# Editing a minibinder against a heme oxygenase

The target was the biliverdin-producing heme oxygenase of Sphingomonas daechungensis.

Target sequence: MEAPAIERAFVSAFHHQAGHDRVDALFSAFDLSDDRSYADFLAAQAAAFLPIEEALEKAGAARLLQDWPQRRRSDALRADLAALSRPLPTRARAPDYADEASIWGGLYVLEGSRLGGAVLRKDVGEHLPKSFLSPSPKGSWAAFVAELERNLYGSVVLHRAGVSALNTFACFENL

Starting binder, 65 residues: DDDDIDREEVIERVREFRSIAARFRQAVADGDDEAVERLARQLFRVGPPPLGDVLRFFAEEAAEQ

Co-folded model of the target and the binder:
Amino acid sequence: MEAPAIERAFVSAFHHQAGHDRVDALFSAFDLSDDRSYADFLAAQAAAFLPIEEALEKAGAARLLQDWPQRRRSDALRADLAALSRPLPTRARAPDYADEASIWGGLYVLEGSRLGGAVLRKDVGEHLPKSFLSPSPKGSWAAFVAELERNLYGSVVLHRAGVSALNTFACFENL
Amino acid sequence: DDDDIDREEVIERVREFRSIAARFRQAVADGDDEAVERLARQLFRVGPPPLGDVLRFFAEEAAEQ
């Protein structure tokens, strides 16, 4: 029943006008089988991911998530880049995570990015280093969303968390 | 499980994320606190899309047509 949906999504991506729509680029872009494209992708991710994860940790992510040490990916990303003989990129400026709501917004972006990473990992060459894209433990995203929802309520808090999430997301878009 | 999501589901989440994010930004600009709360909750459930230079690289391939 849903088998044609993949074909429809693929056809839809080919019918979109070429332009600046990042969604259309994503639909066209599941070809990380090229080693250089993969290495460029990781370097781009590192430019934002490394300073953002560091800023979240300094702001208190470990206090909010008891399994924070198991969720960190900066060491894996650095190891992957080193194995690809790539230098660490120029660091983007991370948002200021001034309160718990804003930390949750940033964590949302980092944890949610795992879902896209799992799809992209399927295209990466078997012999290439891909620890940064390693599968998360089963239920990891659902457990994170449950914890986030438990800690965020009310329009003021949700406003701060939402703005922080979009600001964090923008760091990746502006690379 | 969460990490075995296929390409079709990622595409659907990207579309949903973009729609919710645009409506959230508008609600913030309008000062509509009820909509801000509702849309923030929706945003947090959908998850953000993958990012990076790959998006720009593949936009250039699409433009060849």

All structures and binding outcomes here were computed predictions, not measurements.

## 1. L51->P

Binder L51, in helix 3, lay against target F172 and made a backbone hydrogen bond to target Q45. L51->P left an equally good predicted binder, and the starting design remained the parent. Proline kept both contacts and added target S113 and F169, but the binder moved and its P48 lost target V109 and F169. Gains and losses may have cancelled.

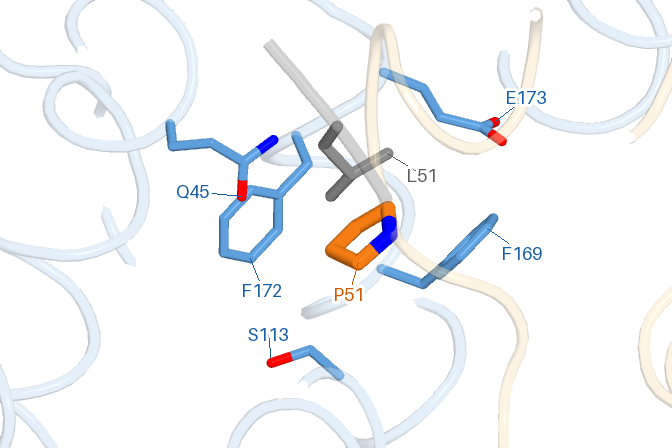
L51->P near target Q45, S113, F169 and F172, with the old side chain gray, the new one orange and target residues blue. Here and below, any dashes link polar atoms that lie close in one sampled model; the text follows the consensus of the predictions, so the two can differ.

## 2. D33->L

Binder D33, in helix 2, only grazed target S155. The D33->L variant gave predicted affinity parity and was not kept. It could not be placed reliably on the target, so the tie was uncertain and had no structural explanation.

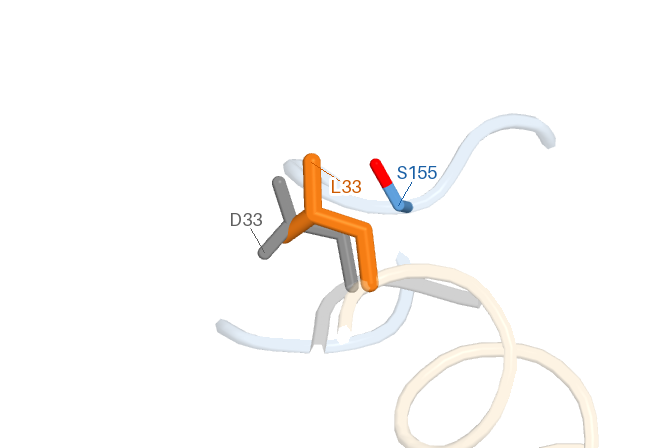
D33->L beside target S155.

## 3. E8->W and F44->I

Binder E8, in helix 1, had no lasting target contact, whereas F44, in helix 2, nestled among target Y108, L148, L152, L158, A161 and G162. With both edits, the binder was likely on par with the parent, which was retained.

W8 brushed target H20, and I44 kept only target L148. The binder shifted, bringing its F17 against target L166. New contacts may have offset the loss of the ring, but the two edits could not be judged separately.

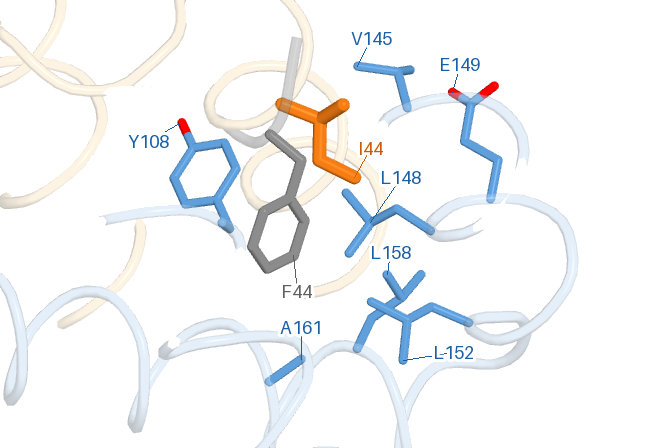
F44->I among target Y108, L148, L152, L158 and A161.

## 4. V36->Y

Binder V36, in helix 2, rested against target H159. Predicted affinity after V36->Y stood below the parent's, and valine stayed. No dependable binding arrangement emerged, so it was only a guess that the bulky ring lacked room.

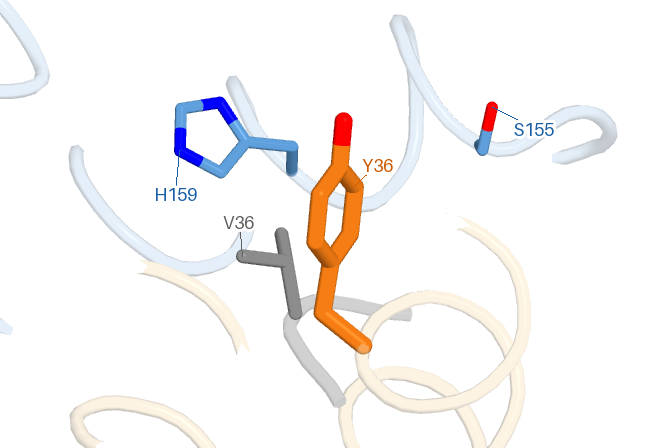
V36->Y near target S155 and H159.

## 5. F44->L

This edit changed binder F44 alone, in its largely hydrophobic pocket between target Y108 and L158. F44->L was expected to lower affinity and was dropped. The variant's placement was uncertain. Leucine may have filled the pocket less well, yet the smaller isoleucine had been tolerated alongside E8->W, so size alone did not explain the result.

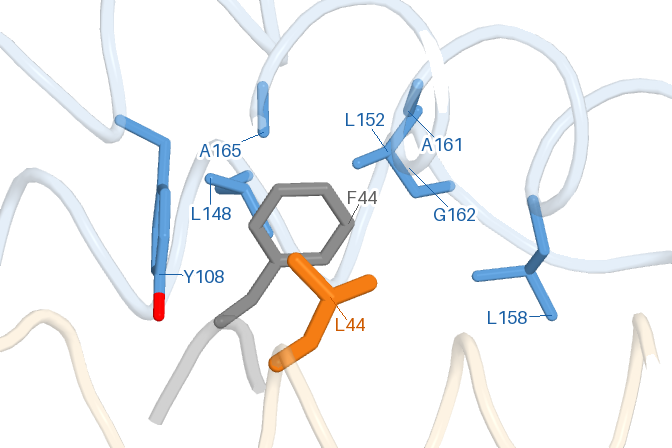
F44->L among target Y108, L148, L152, L158 and A161.

## 6. I5->L

Binder I5, in the N-terminal loop, lightly touched target L115, V119 and K122. In terms of predicted binding, I5->L was an improvement, and this variant became the parent. Leucine merely skimmed target V119 while the binder settled into a different position. The local contacts did not account for the gain.

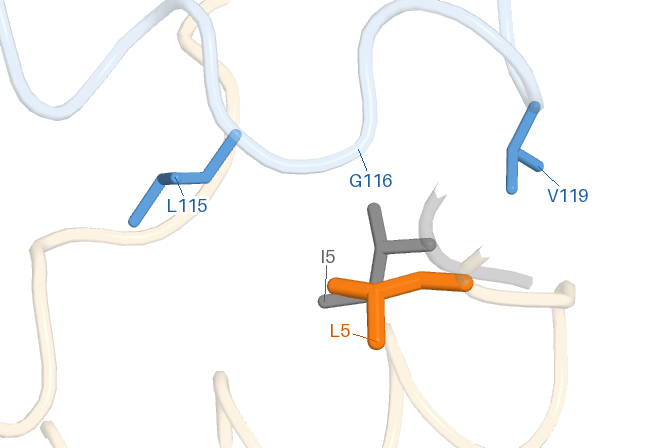
I5->L near target L115, G116 and V119.

## 7. L51->Y

In the new parent, binder L51 lay against target Q45, S113 and F172. L51->Y left a much stronger predicted binder and was carried forward.

Tyrosine sat among target F41, Q45, F49, S113 and F132. It hydrogen-bonded to target R73 and S113, and its backbone bonded to Q45 and to the backbone of S113. The site offered both aromatic walls and polar partners, which probably suited a large ring tipped with a hydroxyl better than leucine or proline.

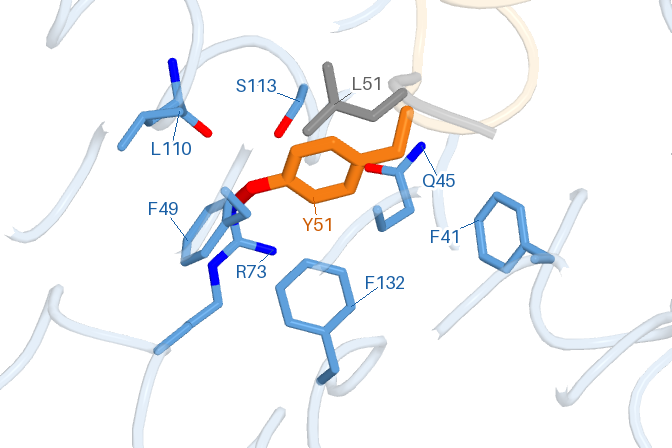
L51->Y among target F41, Q45, F49, R73, S113 and F132.

## 8. P50->N

Binder P50, in the loop before helix 3, made glancing contact with target S113, L115 and L120. The P50->N variant showed a predicted affinity loss and was set aside.

Asparagine hydrogen-bonded to the backbone of target S113, and in the shifted complex binder R56 formed a salt bridge with target D123. However, binder Y51 lost its packing against S113, and binder D2 left target W141. Proline's rigidity may have helped position the neighboring tyrosine.

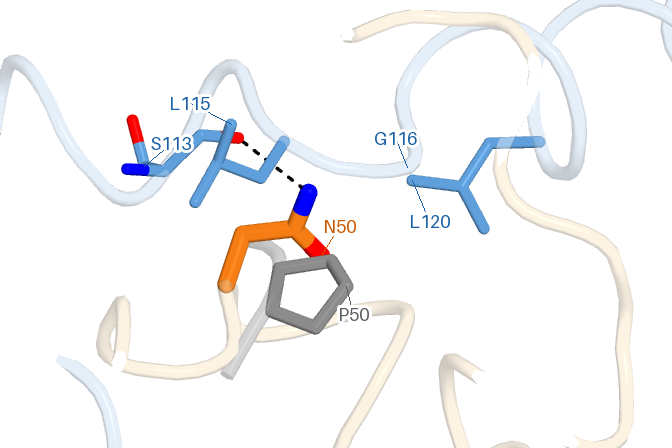
P50->N near target S113, L115, G116 and L120.

## 9. R56->E

Binder R56, in helix 3, leaned on target F30. With R56->E, the binder was likely far poorer than the parent, so arginine stayed. The complex rearranged, and glutamate lay close to target E173. Repulsion between the like charges plausibly contributed, a penalty that would depend on how this particular binder sat.

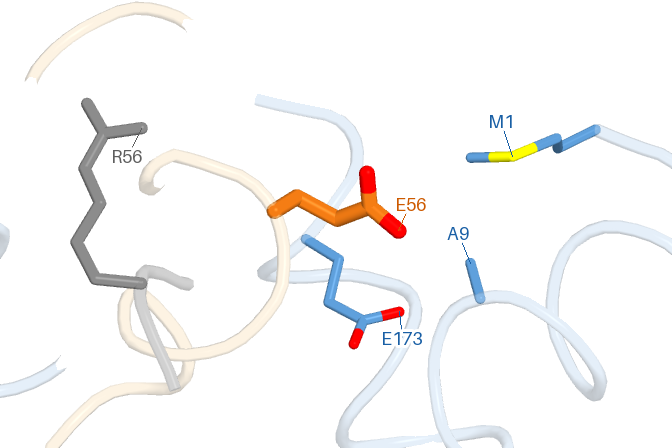
R56->E near target M1, A9 and E173, with the old binder superimposed on the new pose.

## 10. R7->A and P49->I

Binder R7, in helix 1, contacted target F27, while loop residue P49 grazed target S113. Predicted affinity after both edits fell below the parent's, and neither was kept.

A7 only brushed target V119, and I49 met target L115. The repositioned binder gained contacts elsewhere, but its R45 lost packing against target E149. Shortening the arginine or loosening the loop could each have been responsible.

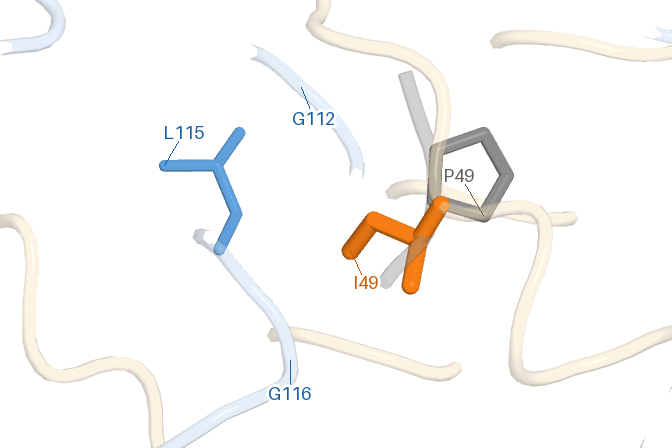
P49->I near target G112, L115 and G116.

## 11. R25->K and G52->W

Binder R25, in helix 1, lay across target L166, and G52, in helix 3, scarcely reached target F41 and Q45. Together the edits were expected to lower affinity sharply, and they were discarded.

K25 held no lasting contact, while W52 pressed against target F30 and A44. The binder moved, and its F24 lost target V163. Tryptophan's bulk may have displaced it, although the lysine could also have mattered.

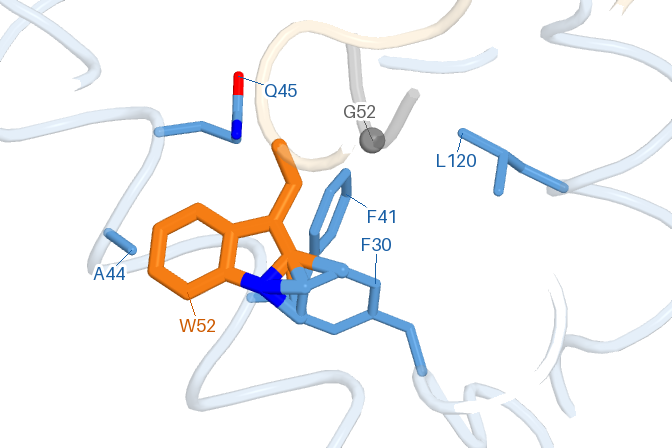
G52->W near target F30, F41, A44 and Q45.

## 12. F24->A

Binder F24, in helix 1, covered target H159, G162, V163 and L166. In terms of predicted binding, F24->A was a large step backward and was rejected. The variant had no trustworthy placement. Glycine leaves a hollow on a helix surface, and phenylalanine probably filled the one at target G162 as alanine could not.

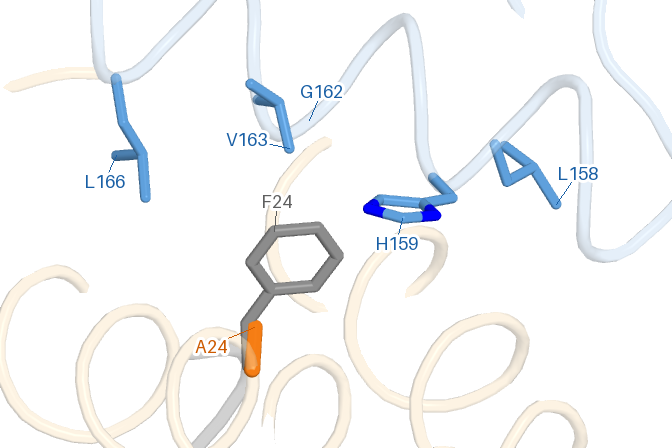
F24->A near target H159, G162, V163 and L166, with the variant superimposed on the earlier design's pose.

## 13. Q65->H

Q65, the binder's last residue, had no persistent contact with the target. Q65->H left a weaker predicted binder and was not adopted. Histidine made no such contact either. The binder shifted, but no interaction explained the loss.

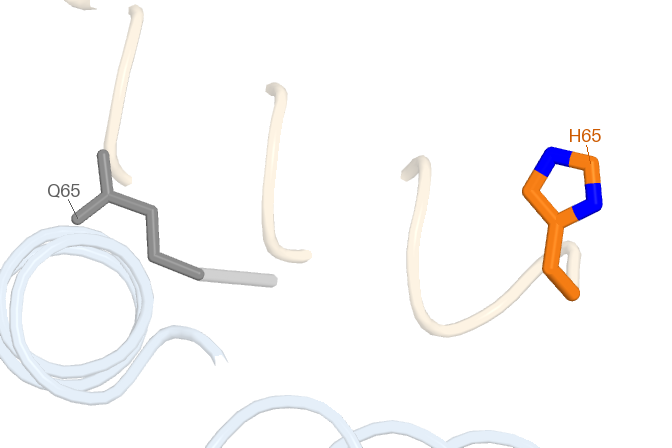
Q65->H, with the old binder superimposed on the new pose and no target residue near enough to draw.

## 14. F24->Y and A59->E

Binder F24 lay over the target patch around G162, whereas A59, in helix 3, had no stable target contact. The variant with both edits showed a large predicted affinity loss, and the parent stood. Its structure was too uncertain to read contacts from. A hydroxyl might have fitted poorly in that mostly nonpolar patch, but the added negative charge could not be excluded as the cause.

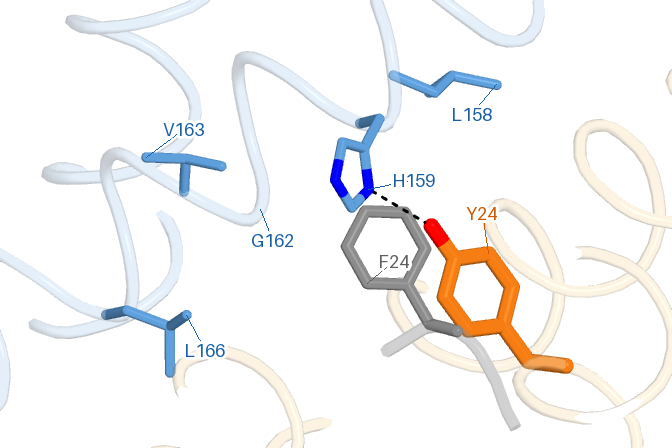
F24->Y near target H159, G162, V163 and L166.

## 15. R18->S

Binder R18, in helix 1, did not consistently touch the target. With R18->S, the binder was likely poorer than the parent, and the edit was dropped. Serine skimmed target F14, and after a shift binder Y51 gained a hydrogen bond to the backbone of target S113. These contacts did not explain the decline.

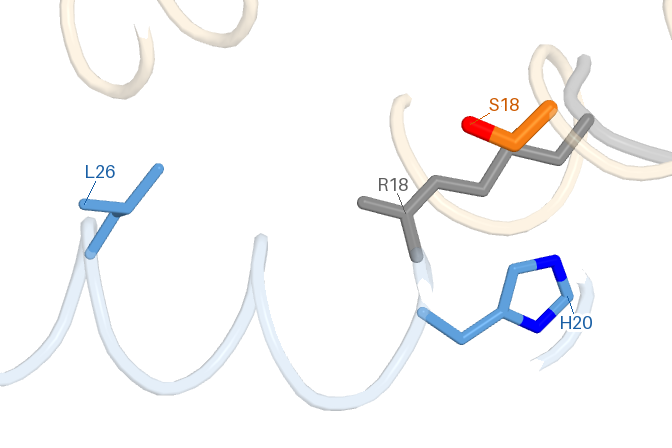
R18->S near target H20 and L26.

## 16. D33->Y and Y51->H

Binder D33 grazed target S155, while Y51 occupied the aromatic pocket and hydrogen-bonded to target R73 and S113. Predicted affinity after the pair of edits stood below the parent's, so neither was retained.

Y33 still only grazed S155. H51 remained in the pocket and bonded to target Q45, but lost target F49 and the bonds to R73 and S113. Binder R45 also lost packing against target E149. Histidine's shorter reach was the likelier cause, though it was not tested alone.

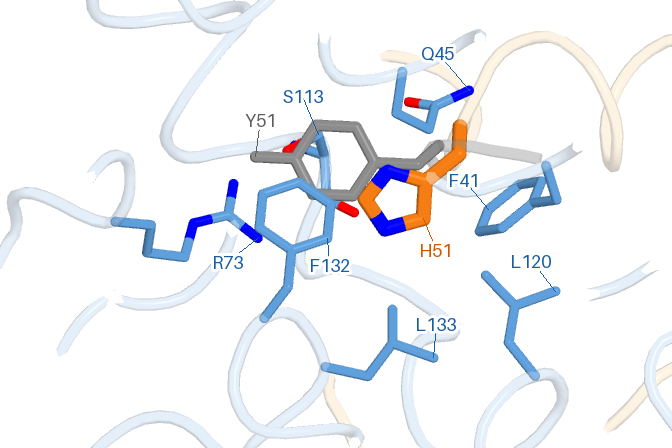
Y51->H among target F41, Q45, R73, S113, L120 and F132.

## 17. D6->T and P48->A

Binder D6, in the N-terminal loop, lightly touched target V119, and P48, in the loop after helix 2, sat against target Y108, G112 and W141. The two edits were expected to raise affinity, and this variant became the parent.

T6 still brushed V119, and A48 made only faint contact with target Y108, G112 and F169. As the binder shifted, its D2 hydrogen-bonded to target W141, its D3 bonded to the backbone of target G139, and its F17 reached target L166, although its R45 lost packing against E149. The benefit probably came from this reseating and could not be assigned to either edit.

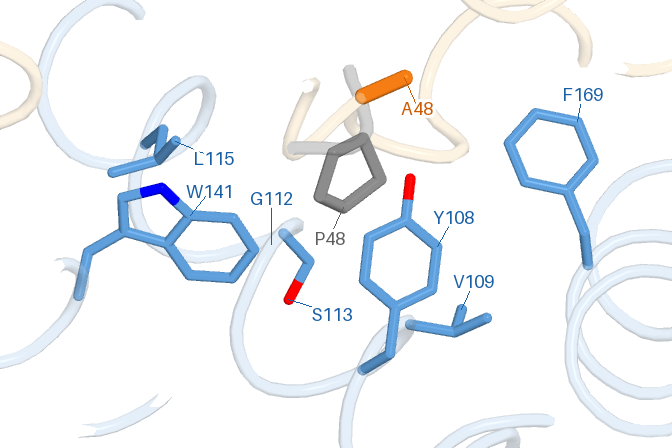
P48->A near target Y108, G112, W141 and F169.

## 18. R56->E

In this parent, binder R56 rested against target F10. In terms of predicted binding, R56->E was neither a gain nor a loss, and the parent was kept. Glutamate found no lasting partner, and with a shift binder D3 lost its bond to target G139. Unlike in variant 9, E56 was not modelled close to target E173, which may explain why the same edit was tolerated.

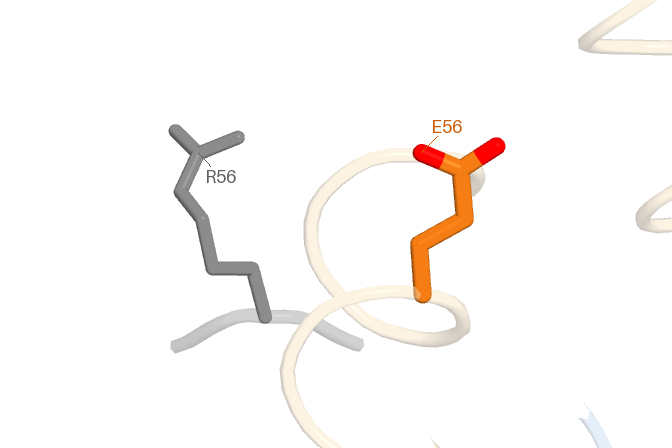
R56->E, with the old binder superimposed on the new pose and no target residue near enough to draw.

## The final design and what the target favors

Variant 17 was the best overall, carrying I5->L, D6->T, P48->A and L51->Y. It was predicted to bind far better than the starting design, with a confidently modelled interface.

Final binder: DDDDLTREEVIERVREFRSIAARFRQAVADGDDEAVERLARQLFRVGAPPYGDVLRFFAEEAAEQ

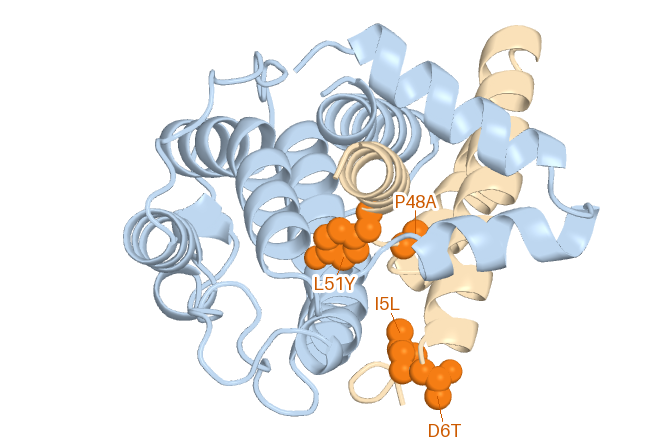
The final complex, with the target pale blue, the binder pale orange and side chains that differ from the start as orange spheres.

The predictions favored aromatic side chains at the main anchors. Binder Y51 gave the largest gain, and in the final model lay against target F41, Q45, S113 and L120 while hydrogen-bonding to the S113 backbone. Binder F24 covered the patch from target H159 to L166. Binder F44 filled the pocket by target Y108, L148 and L158, though the evidence that it needed a ring was mixed.

Around these, the models favored compact valine at binder position 36 and proline at 50. Binder F17 added hydrophobic contact with target Y108, L166 and F169. Polar support came from binder D2 and D3 near target W141 and G139, and from salt bridges joining binder R7 to target D123 and binder R45 to target E149.

The predictions argued against alanine at binder position 24, leucine at 44, tyrosine at 36, asparagine at 50, and an acidic residue wherever it would approach target E173. Added contacts alone did not ensure better predicted binding, so each edit was best judged by how the whole binder then sat.